Worked Problems: Nanobody Mutations against a PIN Domain Nuclease

The target is a PIN domain nuclease, a toxin-antitoxin system component from the Bacteroidota/Chlorobiota group; the sequence shown may be one domain of it.

Target sequence: MPFLLDTHTFIWFINGDPNLPKGVIKEIQSLKNQCFISIASIWEIAIKSKLGKLSFSGGFDKLEEFLTENQIEILPITFNHIQTLNELDFQHRDPFDRILIAQGISEKITILTMDQNFKLYNVTVLW
Starting nanobody, the first parent: EVQLVESGGGVVQPGGSLRLSCVASRINFRFAALAWYRQTPGNQRDWLATINFLGNTNYADSVKGRFTVSRDNAKNTVYLQMNSLRPEDTALYYCRDQYKGYWGQGTLVTVSS

Predicted structure:
């Protein structure tokens, strides 16, 4: 089953955060599933690192190796994703969340997120 | 099979310091996230600190400023430096692989006068 990690879920996974539910960890690590991280989430992480909210001691090379090690693929943004984004209601203004929702709708991918605001849109979420 | 072996536990007086070690084998330690937990009898294991593959650390409020987690990738070892120890820090301390869920056997820390 394909899953799209939201940025917060991915950061918790990177950190080994104890608040990340065991069930979510099992879904991310299961060979039955294919996990994706949006290129938009990578961009948001780069911003957070520059703002001091996340430290990269090895830079993006270590992150890319980590993605390979955990069989997590980067989901690029396509024109169809932008078309879906352009049709979303303005209930929520975070541009990174909005493109993730658009990708989830367009690709019919379940988003692994704790954020209940994702449920306001026509996208499947799991937590 | 993954093995986590804790060491460095012992008896110390209040205000003292200890350094715990956890040596990991048969994991890709470079990309692991390692954590320290502790347990008192009859209670669940409490999370204390985590260090990820980037070296980023997070701490429980109960130990912030007193405990420091670090890692040495060359030795496949994670450390917990415990300073300003208190009697309530008396517990069995465990190392855990946060991705695979494996636990060590634990090392006992006793803080008493």
């Amino acid at each position: 089953m394909p899953f799209l990690l939201d940025t917060h879920t991915f950061i918790w996974f990177i950190n080994g955060d104890p608040n990340l539910p065991k069930g979510v960890i099992k879904e991310i690590q299961s060979l039955k599933n294919q996990c994706f991280i949006s290129i938009a989430s990578i961009w948001e992480i780069a911003i957070k690192s520059k703002l001091g909210k996340l430290s990269f001691s090895g830079g993006f090379d270590k992150l890319e190796e980590f993605l390979t090690e955990n069989q997590i693929e980067i989901l690029p943004i396509t024109f169809n994703h932008i078309q879906t984004l352009n049709e979303l209601d303005f209930q929520h203004r975070d541009p990174f969340d909005r493109i993730l929702i658009a990708q989830g709708i367009s690709e019919k991918i379940t988003i692994l997120t704790m954020d209940q605001n994702f449920k306001l849109y026509n996208v499947t979420v799991l937590w | 099979e993954v093995q986590l072996v804790e060491s460095g536990g012992g008896v110390v007086q209040p205000g003292g310091s200890l350094r715990l070690s956890c040596v990991a084998s048969r994991i890709n330690f470079r990309f692991a996230a390692l954590a320290w937990y502790r347990q008192t009898p009859g209670n669940q294991r409490d999370w204390l600190a985590t260090i990820n593959f980037l070296g980023n650390t997070n701490y429980a409020d109960s130990v912030k400023g007193r405990f420091t987690v670090s890692r040495d990738n060359a030795k496949n070892t994670v450390y917990l430096q415990m300073n300003s120890l208190r009697p309530e820090d008396t517990a069995l301390y465990y190392c855990r692989d946060q991705y695979k869920g494996y636990w060590g056997q634990g090392t006992l820390v006793t803080v008493s006068s």

Structures and outcomes here are computed, not measured: every gain, loss or absence of change is a model's estimate. Residues in each chain are numbered in order from the first one shown.

1. Problem: Two mutations enter CDR2 of the nanobody together, T50S and N52R. In the parent, T50 rests against G16 in a target loop, while N52 packs against the target's I14 and N15 and hydrogen-bonds to N15. How does the double candidate compare?

Solution: The pair is predicted to be deleterious, and the parent stays. The model finds no reliable placement for either S50 or R52, so there are no new contacts to read. R is much larger than N and carries a positive charge, which may not fit the space beside N15. Because the mutations come together, the loss cannot be assigned to one of them.

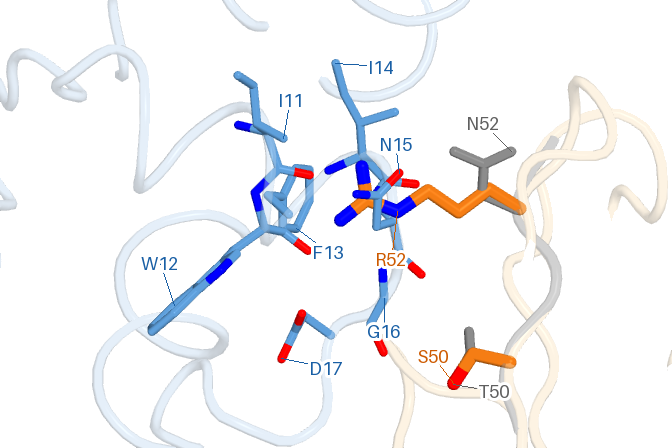
T50S and N52R laid onto the earlier design's pose, with the old side chains in gray, the new ones in orange and target residues I11, W12, F13, I14, N15, G16 and D17 in blue. Here and below, any dashes link polar atoms that lie close in one sampled model; only those that persist from model to model count as bonds in the text.

2. Problem: F53, also in CDR2, lies against the target's I14, K62 and F66, the last two on a helix. The candidate carries F53V, which keeps a hydrophobic residue but removes the aromatic ring. Is the smaller side chain enough?

Solution: By the score, this candidate is inferior to the parent, which is kept. V53 has no dependable modelled position. A likely reason is size: V is too short to cover the surface that F spans between I14, K62 and F66.

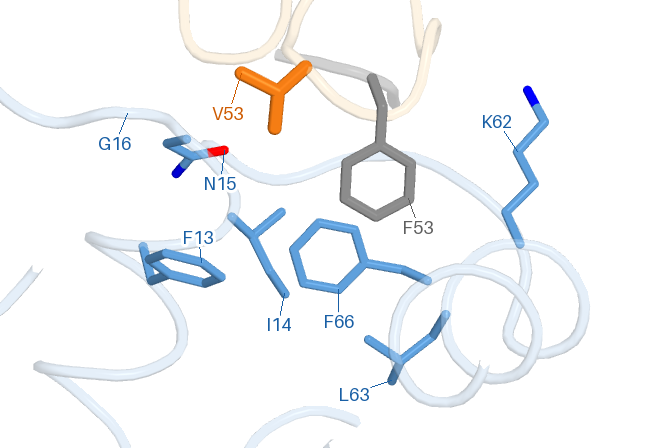
F53V, with target residues F13, I14, N15, G16, K62, L63 and F66.

3. Problem: L54 in CDR2 packs on the target's F56 and K62, and its own backbone hydrogen-bonds to S57. The mutation L54Y brings in a larger aromatic side chain with a hydroxyl group. What does the exchange do?

Solution: L54Y is predicted to be advantageous, and this candidate becomes the parent. Y54 still packs on F56 and K62 and adds S57, while its side chain hydrogen-bonds to the backbone of G59 and L63. The gain probably reflects the combination of a broad ring and a polar tip, which L lacks.

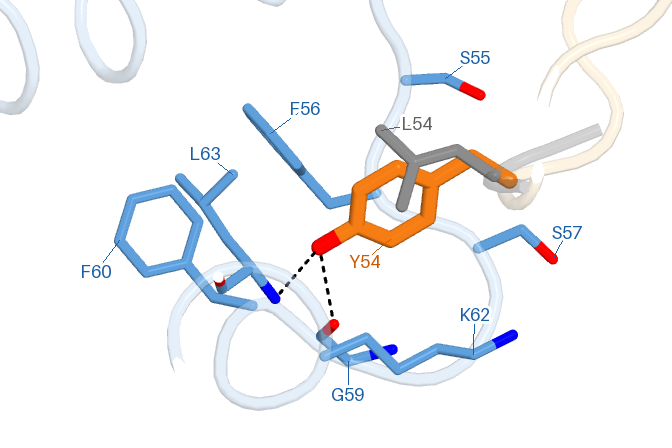
L54Y, with target residues S55, F56, S57, G59, F60, K62 and L63.

4. Problem: With Y54 in the parent, N52R is tried on its own. N52 still packs on the target's I14 and N15 and hydrogen-bonds to N15. Does R fare any differently without a change at position 50?

Solution: The mutation is predicted to be strongly damaging, so the parent is unchanged. Again R52 has no trustworthy placement. N52R is therefore harmful by itself in this parent, though that does not show whether T50S contributed to the earlier loss. The size and charge of R remain the plausible objection.

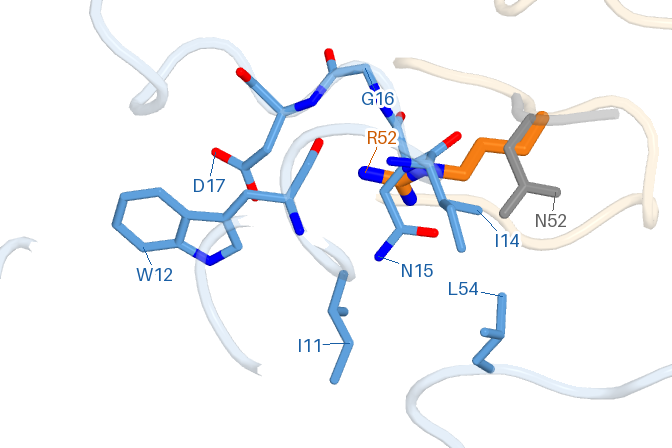
N52R laid onto the earlier design's pose, with target residues I11, W12, I14, N15, G16, D17 and L54.

5. Problem: F31 in CDR1 packs on E65 and F66, both on a target helix. The candidate replaces it with L, giving up the aromatic ring for a smaller, flexible hydrophobic side chain. Is that a loss?

Solution: No: F31L is predicted to be beneficial, and it joins L54Y in the parent. L31 packs on the target's E65 and E69, so the contact shifts along the helix without growing. The contact list does not explain the gain; perhaps the smaller side chain simply fits more easily here.

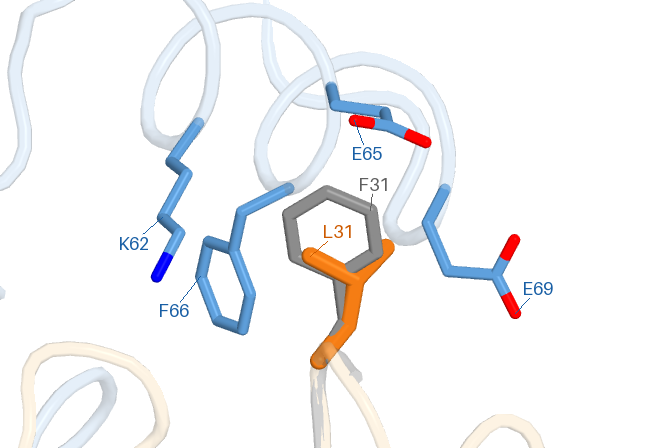
F31L, with target residues K62, E65, F66 and E69.

6. Problem: This candidate combines N52Y in CDR2 with R96G in CDR3. N52 packs on and hydrogen-bonds to the target's N15. R96 sits near K22 of the target, two positive charges close together, and G96 would remove that clash of charge. What is the net effect?

Solution: Together the mutations are predicted to be highly deleterious, and the parent stands. Neither Y52 nor G96 is placed with any confidence. The bulk of Y beside N15 is a possible cause, but the pair is not separated, so the value of removing R96 remains unknown.

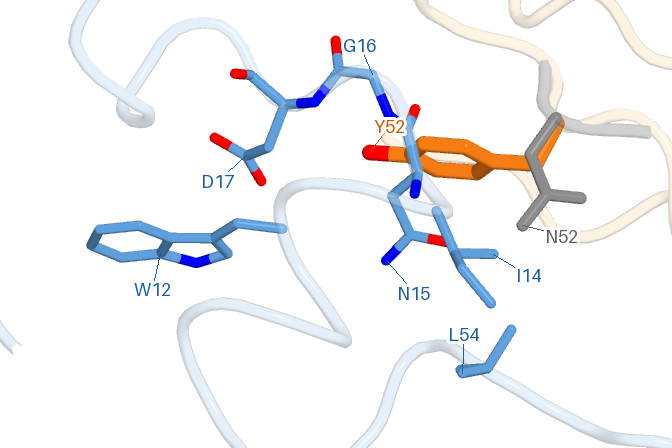
N52Y laid onto the earlier design's pose, with target residues W12, I14, N15, G16, D17 and L54.

7. Problem: Y54F takes a single hydroxyl group off the nanobody's Y54. In the parent, that residue packs on the target's F56, G58, K62 and L63, and its side chain hydrogen-bonds to the backbone of G59 and L63. How much rests on the hydroxyl?

Solution: A great deal, it seems. The candidate is far inferior by the score and is not carried forward. F54 gets no settled pose, although its ring is nearly the same as Y's. The likeliest reason is the loss of the polar group that reaches the backbone of G59 and L63.

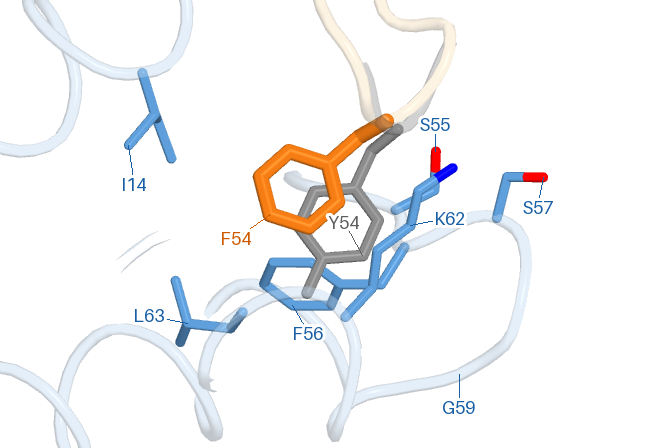
Y54F, with target residues I14, S55, F56, S57, G59, K62 and L63.

8. Problem: T50 in CDR2 touches the target's G16, next in sequence to D17. The mutation T50E puts a longer, negatively charged side chain there. Can this spot take an acid?

Solution: Apparently not: T50E is predicted to be severely damaging, and the parent keeps T50. No credible position emerges for E50. G16 offers no side chain to pair with a charge, and the neighbouring D17 is itself acidic, so an unfavourable charge is a reasonable inference.

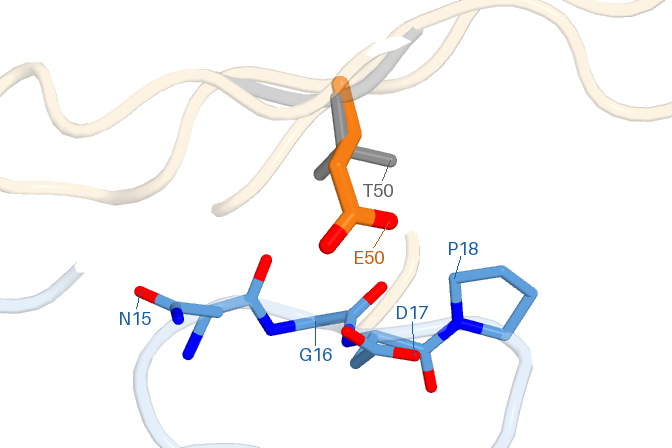
T50E laid onto the earlier design's pose, with target residues N15, G16, D17 and P18.

9. Problem: N52 is tested again, now as N52H. The parent's N packs on the target's N15 and hydrogen-bonds to it. H is also polar, but it is larger and has a ring. Can it stand in for N?

Solution: The candidate is predicted to be much worse than the parent, which is retained. The model cannot place H52 convincingly. Since H is also capable of hydrogen bonding, polarity alone does not seem to be enough; its extra size may be what the site refuses.

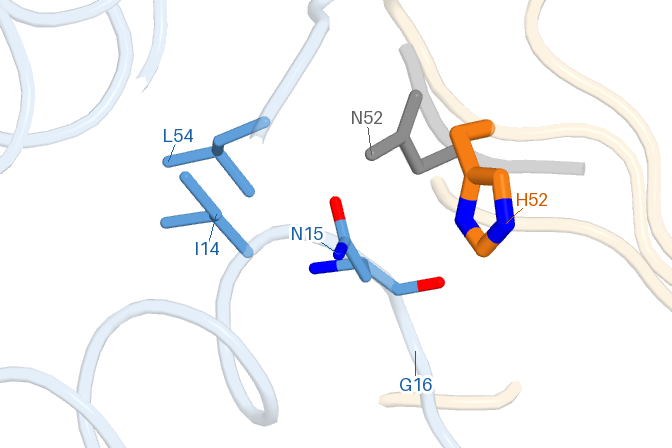
N52H, with target residues I14, N15, G16 and L54.

10. Problem: N52D changes the same CDR2 residue with hardly any change in size. The neutral amide that meets the target's N15 becomes a negatively charged carboxylate. Does similar shape protect the interface?

Solution: It does not. N52D is predicted to be profoundly deleterious, and the parent is unaltered. D52, too, lacks a reliable pose. As D and N are so alike in size, the added charge is the more probable fault, and N15, being neutral, has no charge to balance it.

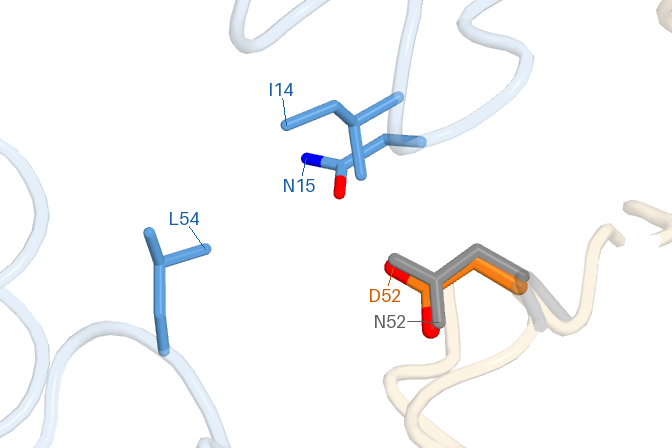
N52D, with target residues I14, N15 and L54.

11. Problem: In CDR3, Y99 packs on the target's F13 and F66, and its side chain hydrogen-bonds to the backbone of F13 and I14. The candidate carries Y99F, which keeps the ring and drops the hydroxyl. Will packing be enough?

Solution: Y99F is inferior by the score, and the parent remains. Here the new residue is placed: F99 packs on F13, I14 and F66, and its backbone hydrogen-bonds to the target's Q29. What has gone is the side chain's hydrogen bonding to F13 and I14, which probably outweighs the added packing.

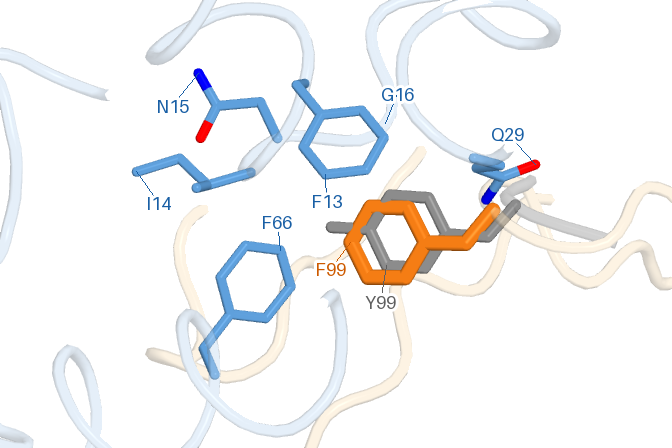
Y99F, with target residues F13, I14, N15, G16, Q29 and F66.

12. Problem: A33 in CDR1 makes only slight contact with the target's I14, N15 and G16. A33G removes one methyl group. Does so small a change at so light a contact matter?

Solution: It is predicted to be very damaging, so A33 stays in the parent. G33 has no firm modelled pose. The few contacts lost do not account for a drop of this size. G does make a chain more flexible, so a less settled CDR1 is one possibility, but it is only a guess.

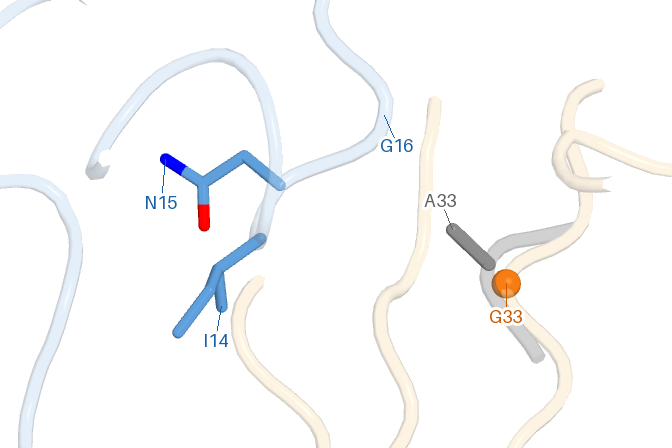
A33G laid onto the earlier design's pose, with target residues I14, N15 and G16.

13. Problem: T50F swaps the small T50, which packs on the target's G16, for a large aromatic residue. P18 and other loop residues lie nearby. Is more hydrophobic surface useful here?

Solution: The mutation is predicted to be unfavourable, and the parent holds. F50 does find partners, packing on the target's N15, D17 and P18, but contact with G16 disappears. More partners do not make a better candidate in this case; F may be too bulky to settle against G16 as T does.

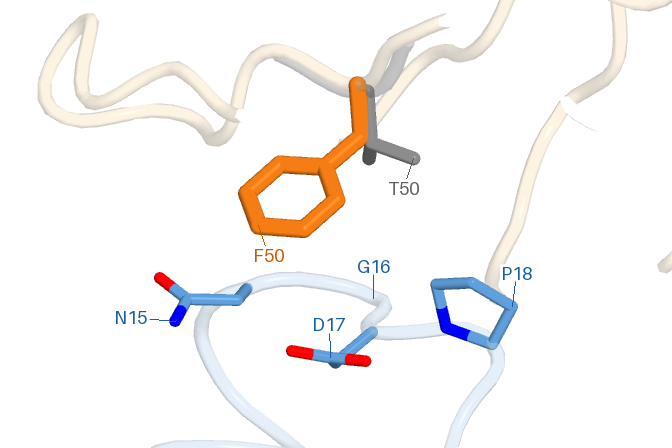
T50F, with target residues N15, G16, D17 and P18.

14. Problem: T50L and N56T are made together in CDR2. T50 packs on the target's G16, and the side chain of N56 hydrogen-bonds to the backbone of S55 in another target loop. What happens when both change?

Solution: The double candidate is far inferior by the score, and the parent is kept. Neither L50 nor T56 is placed with confidence. T is shorter than N and may not reach S55 in the same way, while L gives up the polarity of T50. The two effects cannot be told apart.

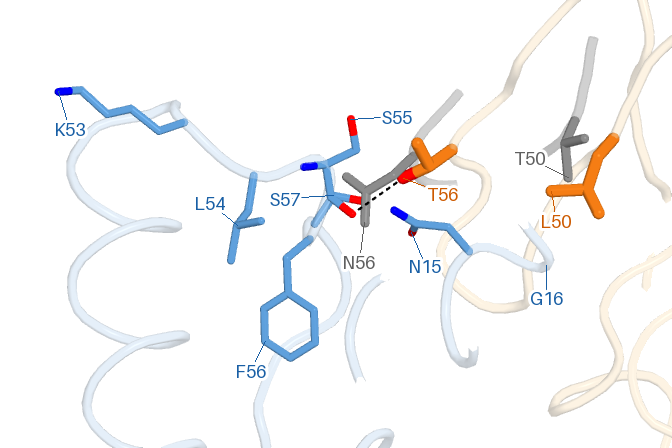
T50L and N56T, with target residues N15, G16, K53, L54, S55, F56 and S57.

15. Problem: R30E in CDR1 and Y99Q in CDR3 are combined. R30 forms a salt bridge with the target's E65, which E cannot do. Y99 packs on F13 and F66 and hydrogen-bonds through its side chain to the backbone of F13 and I14. Does the pair help or harm?

Solution: It is predicted to be highly advantageous, and both mutations enter the parent. E30 only grazes the target's K62. Q99 retains all the contacts of Y99, and its backbone adds a hydrogen bond to Q29. Elsewhere, N28 packs on and hydrogen-bonds to E69, and the side chain of K100 hydrogen-bonds to the backbone of E69, while Y54 loses its bond to the backbone of L63. Q's polar, flexible side chain appears to suit the exposed backbone, but the credit is shared between the two mutations.

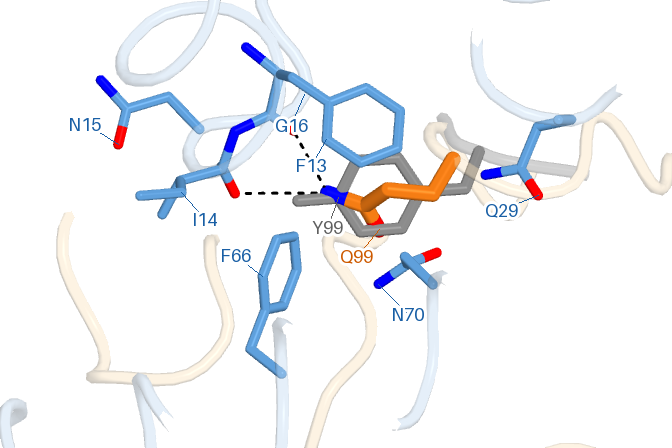
Y99Q, with target residues F13, I14, N15, G16, Q29, F66 and N70.

16. Problem: Q99Y restores the earlier residue at position 99 while E30 stays. The parent's Q99 packs on the target's F13 and F66, hydrogen-bonds through its side chain to the backbone of F13 and I14, and through its own backbone to Q29. Is Q needed?

Solution: With E30 present, yes: Q99Y is predicted to be deleterious by a wide margin, and Q99 stays. Y99 packs on F13, I14 and F66 and keeps the bond to Q29, but its side chain now bonds only to the backbone of I14. N28 and K100 lose their listed contacts with E69, although Y54 regains L63 and N56 packs on S55. The poorer polar match at F13 and E69 is the likely reason. R30E alone is still untested.

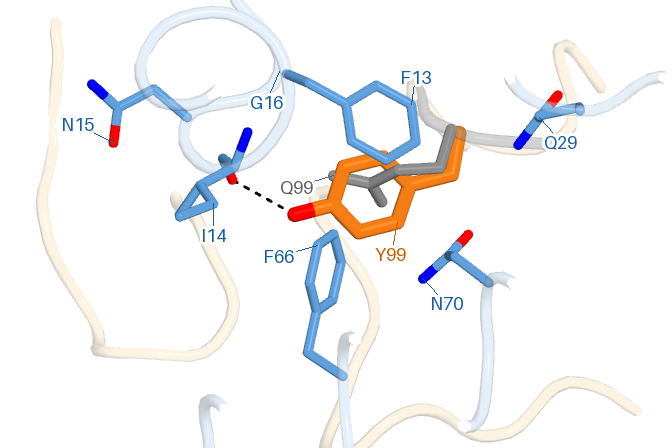
Q99Y, with target residues F13, I14, N15, G16, Q29, F66 and N70.

17. Problem: Y54 now packs on the target's S55 and F56. Y54W offers a larger aromatic side chain that still has a polar NH group. Does the extra surface pay?

Solution: The mutation is predicted to be neutral, so the parent is not replaced. W54 packs on I14, F56, G58 and L63; its side chain hydrogen-bonds to the backbone of G59, and its backbone to S57. N56 also packs on S55. This longer list of contacts brings no predicted gain, and the contacts do not say why. W, like Y, joins a ring to a polar group, which may be why it is tolerated.

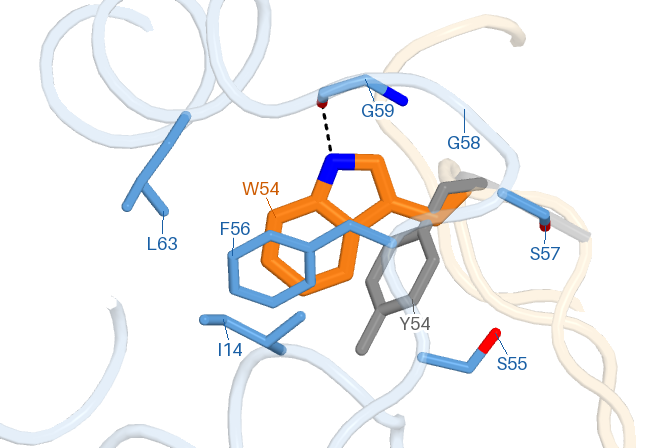
Y54W, with target residues I14, S55, F56, S57, G58, G59 and L63.

18. Problem: Q99V replaces the polar Q99 with a compact hydrophobic residue. In the parent, Q99 packs on the target's F13 and F66, its side chain bonds to the backbone of F13 and I14, and its backbone bonds to Q29. Can V hold the position?

Solution: V99 is predicted to be greatly inferior, and the parent keeps Q. V99 packs on F13 alone, though its backbone still bonds to Q29. Nearby, K100 gains a hydrogen bond to the target's N70 but loses both its salt bridge with E69 and its bond to that residue's backbone. The probable reason is that V has no polar group to offer the backbone of F13 and I14.

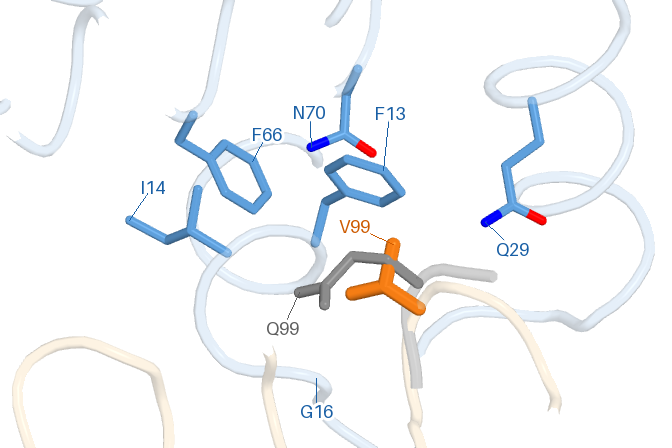
Q99V, with target residues F13, I14, G16, Q29, F66 and N70.

The best design overall is therefore the parent that carries R30E, F31L, L54Y and Y99Q, predicted to be far superior to the starting nanobody.

Final sequence: EVQLVESGGGVVQPGGSLRLSCVASRINFELAALAWYRQTPGNQRDWLATINFYGNTNYADSVKGRFTVSRDNAKNTVYLQMNSLRPEDTALYYCRDQQKGYWGQGTLVTVSS

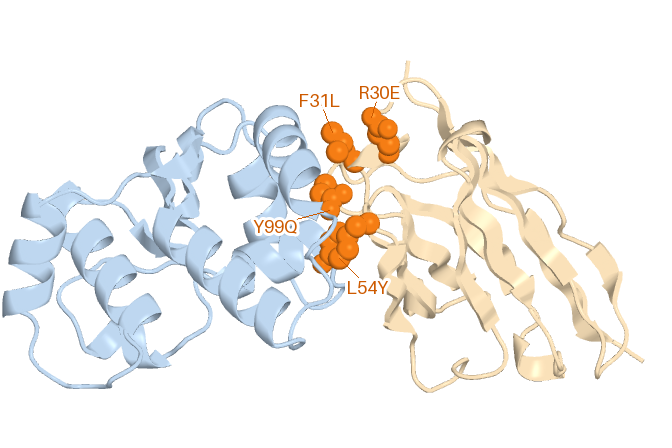
The whole final complex, with the target in pale blue, the binder in pale orange and the side chains that differ from the start as orange spheres.

What this target wants from a binder

The predictions favor a polar side chain at position 99 that can hydrogen-bond to the backbone of the target's F13 and I14. Q is best there; Y is better than F in the earlier parent, and V fails in the later one. Position 54 wants an aromatic ring with a polar group: Y improves on L, W matches Y, and F does poorly.

Position 52 wants N against the target's N15. R, H and D each fail alone, and Y fails alongside R96G, so both added bulk and added charge are best avoided. Position 50 favors the small, polar T beside G16: E and F lose on their own, while S and L were tried only in losing pairs. F at 53 is preferred to V over I14, K62 and F66. L is preferred to F at 31, and A to G at 33, though the contacts explain neither well.

Some questions stay open. E30 is favorable only in company with Q99, and its separate effect is unknown. N56 and R96 were changed only in pairs. N28, W47, Q98 and K100 also touch the target in the final model, with K100 forming a salt bridge to E69, but none was mutated. Finally, more contacts do not guarantee a better prediction, as F50 and W54 both show.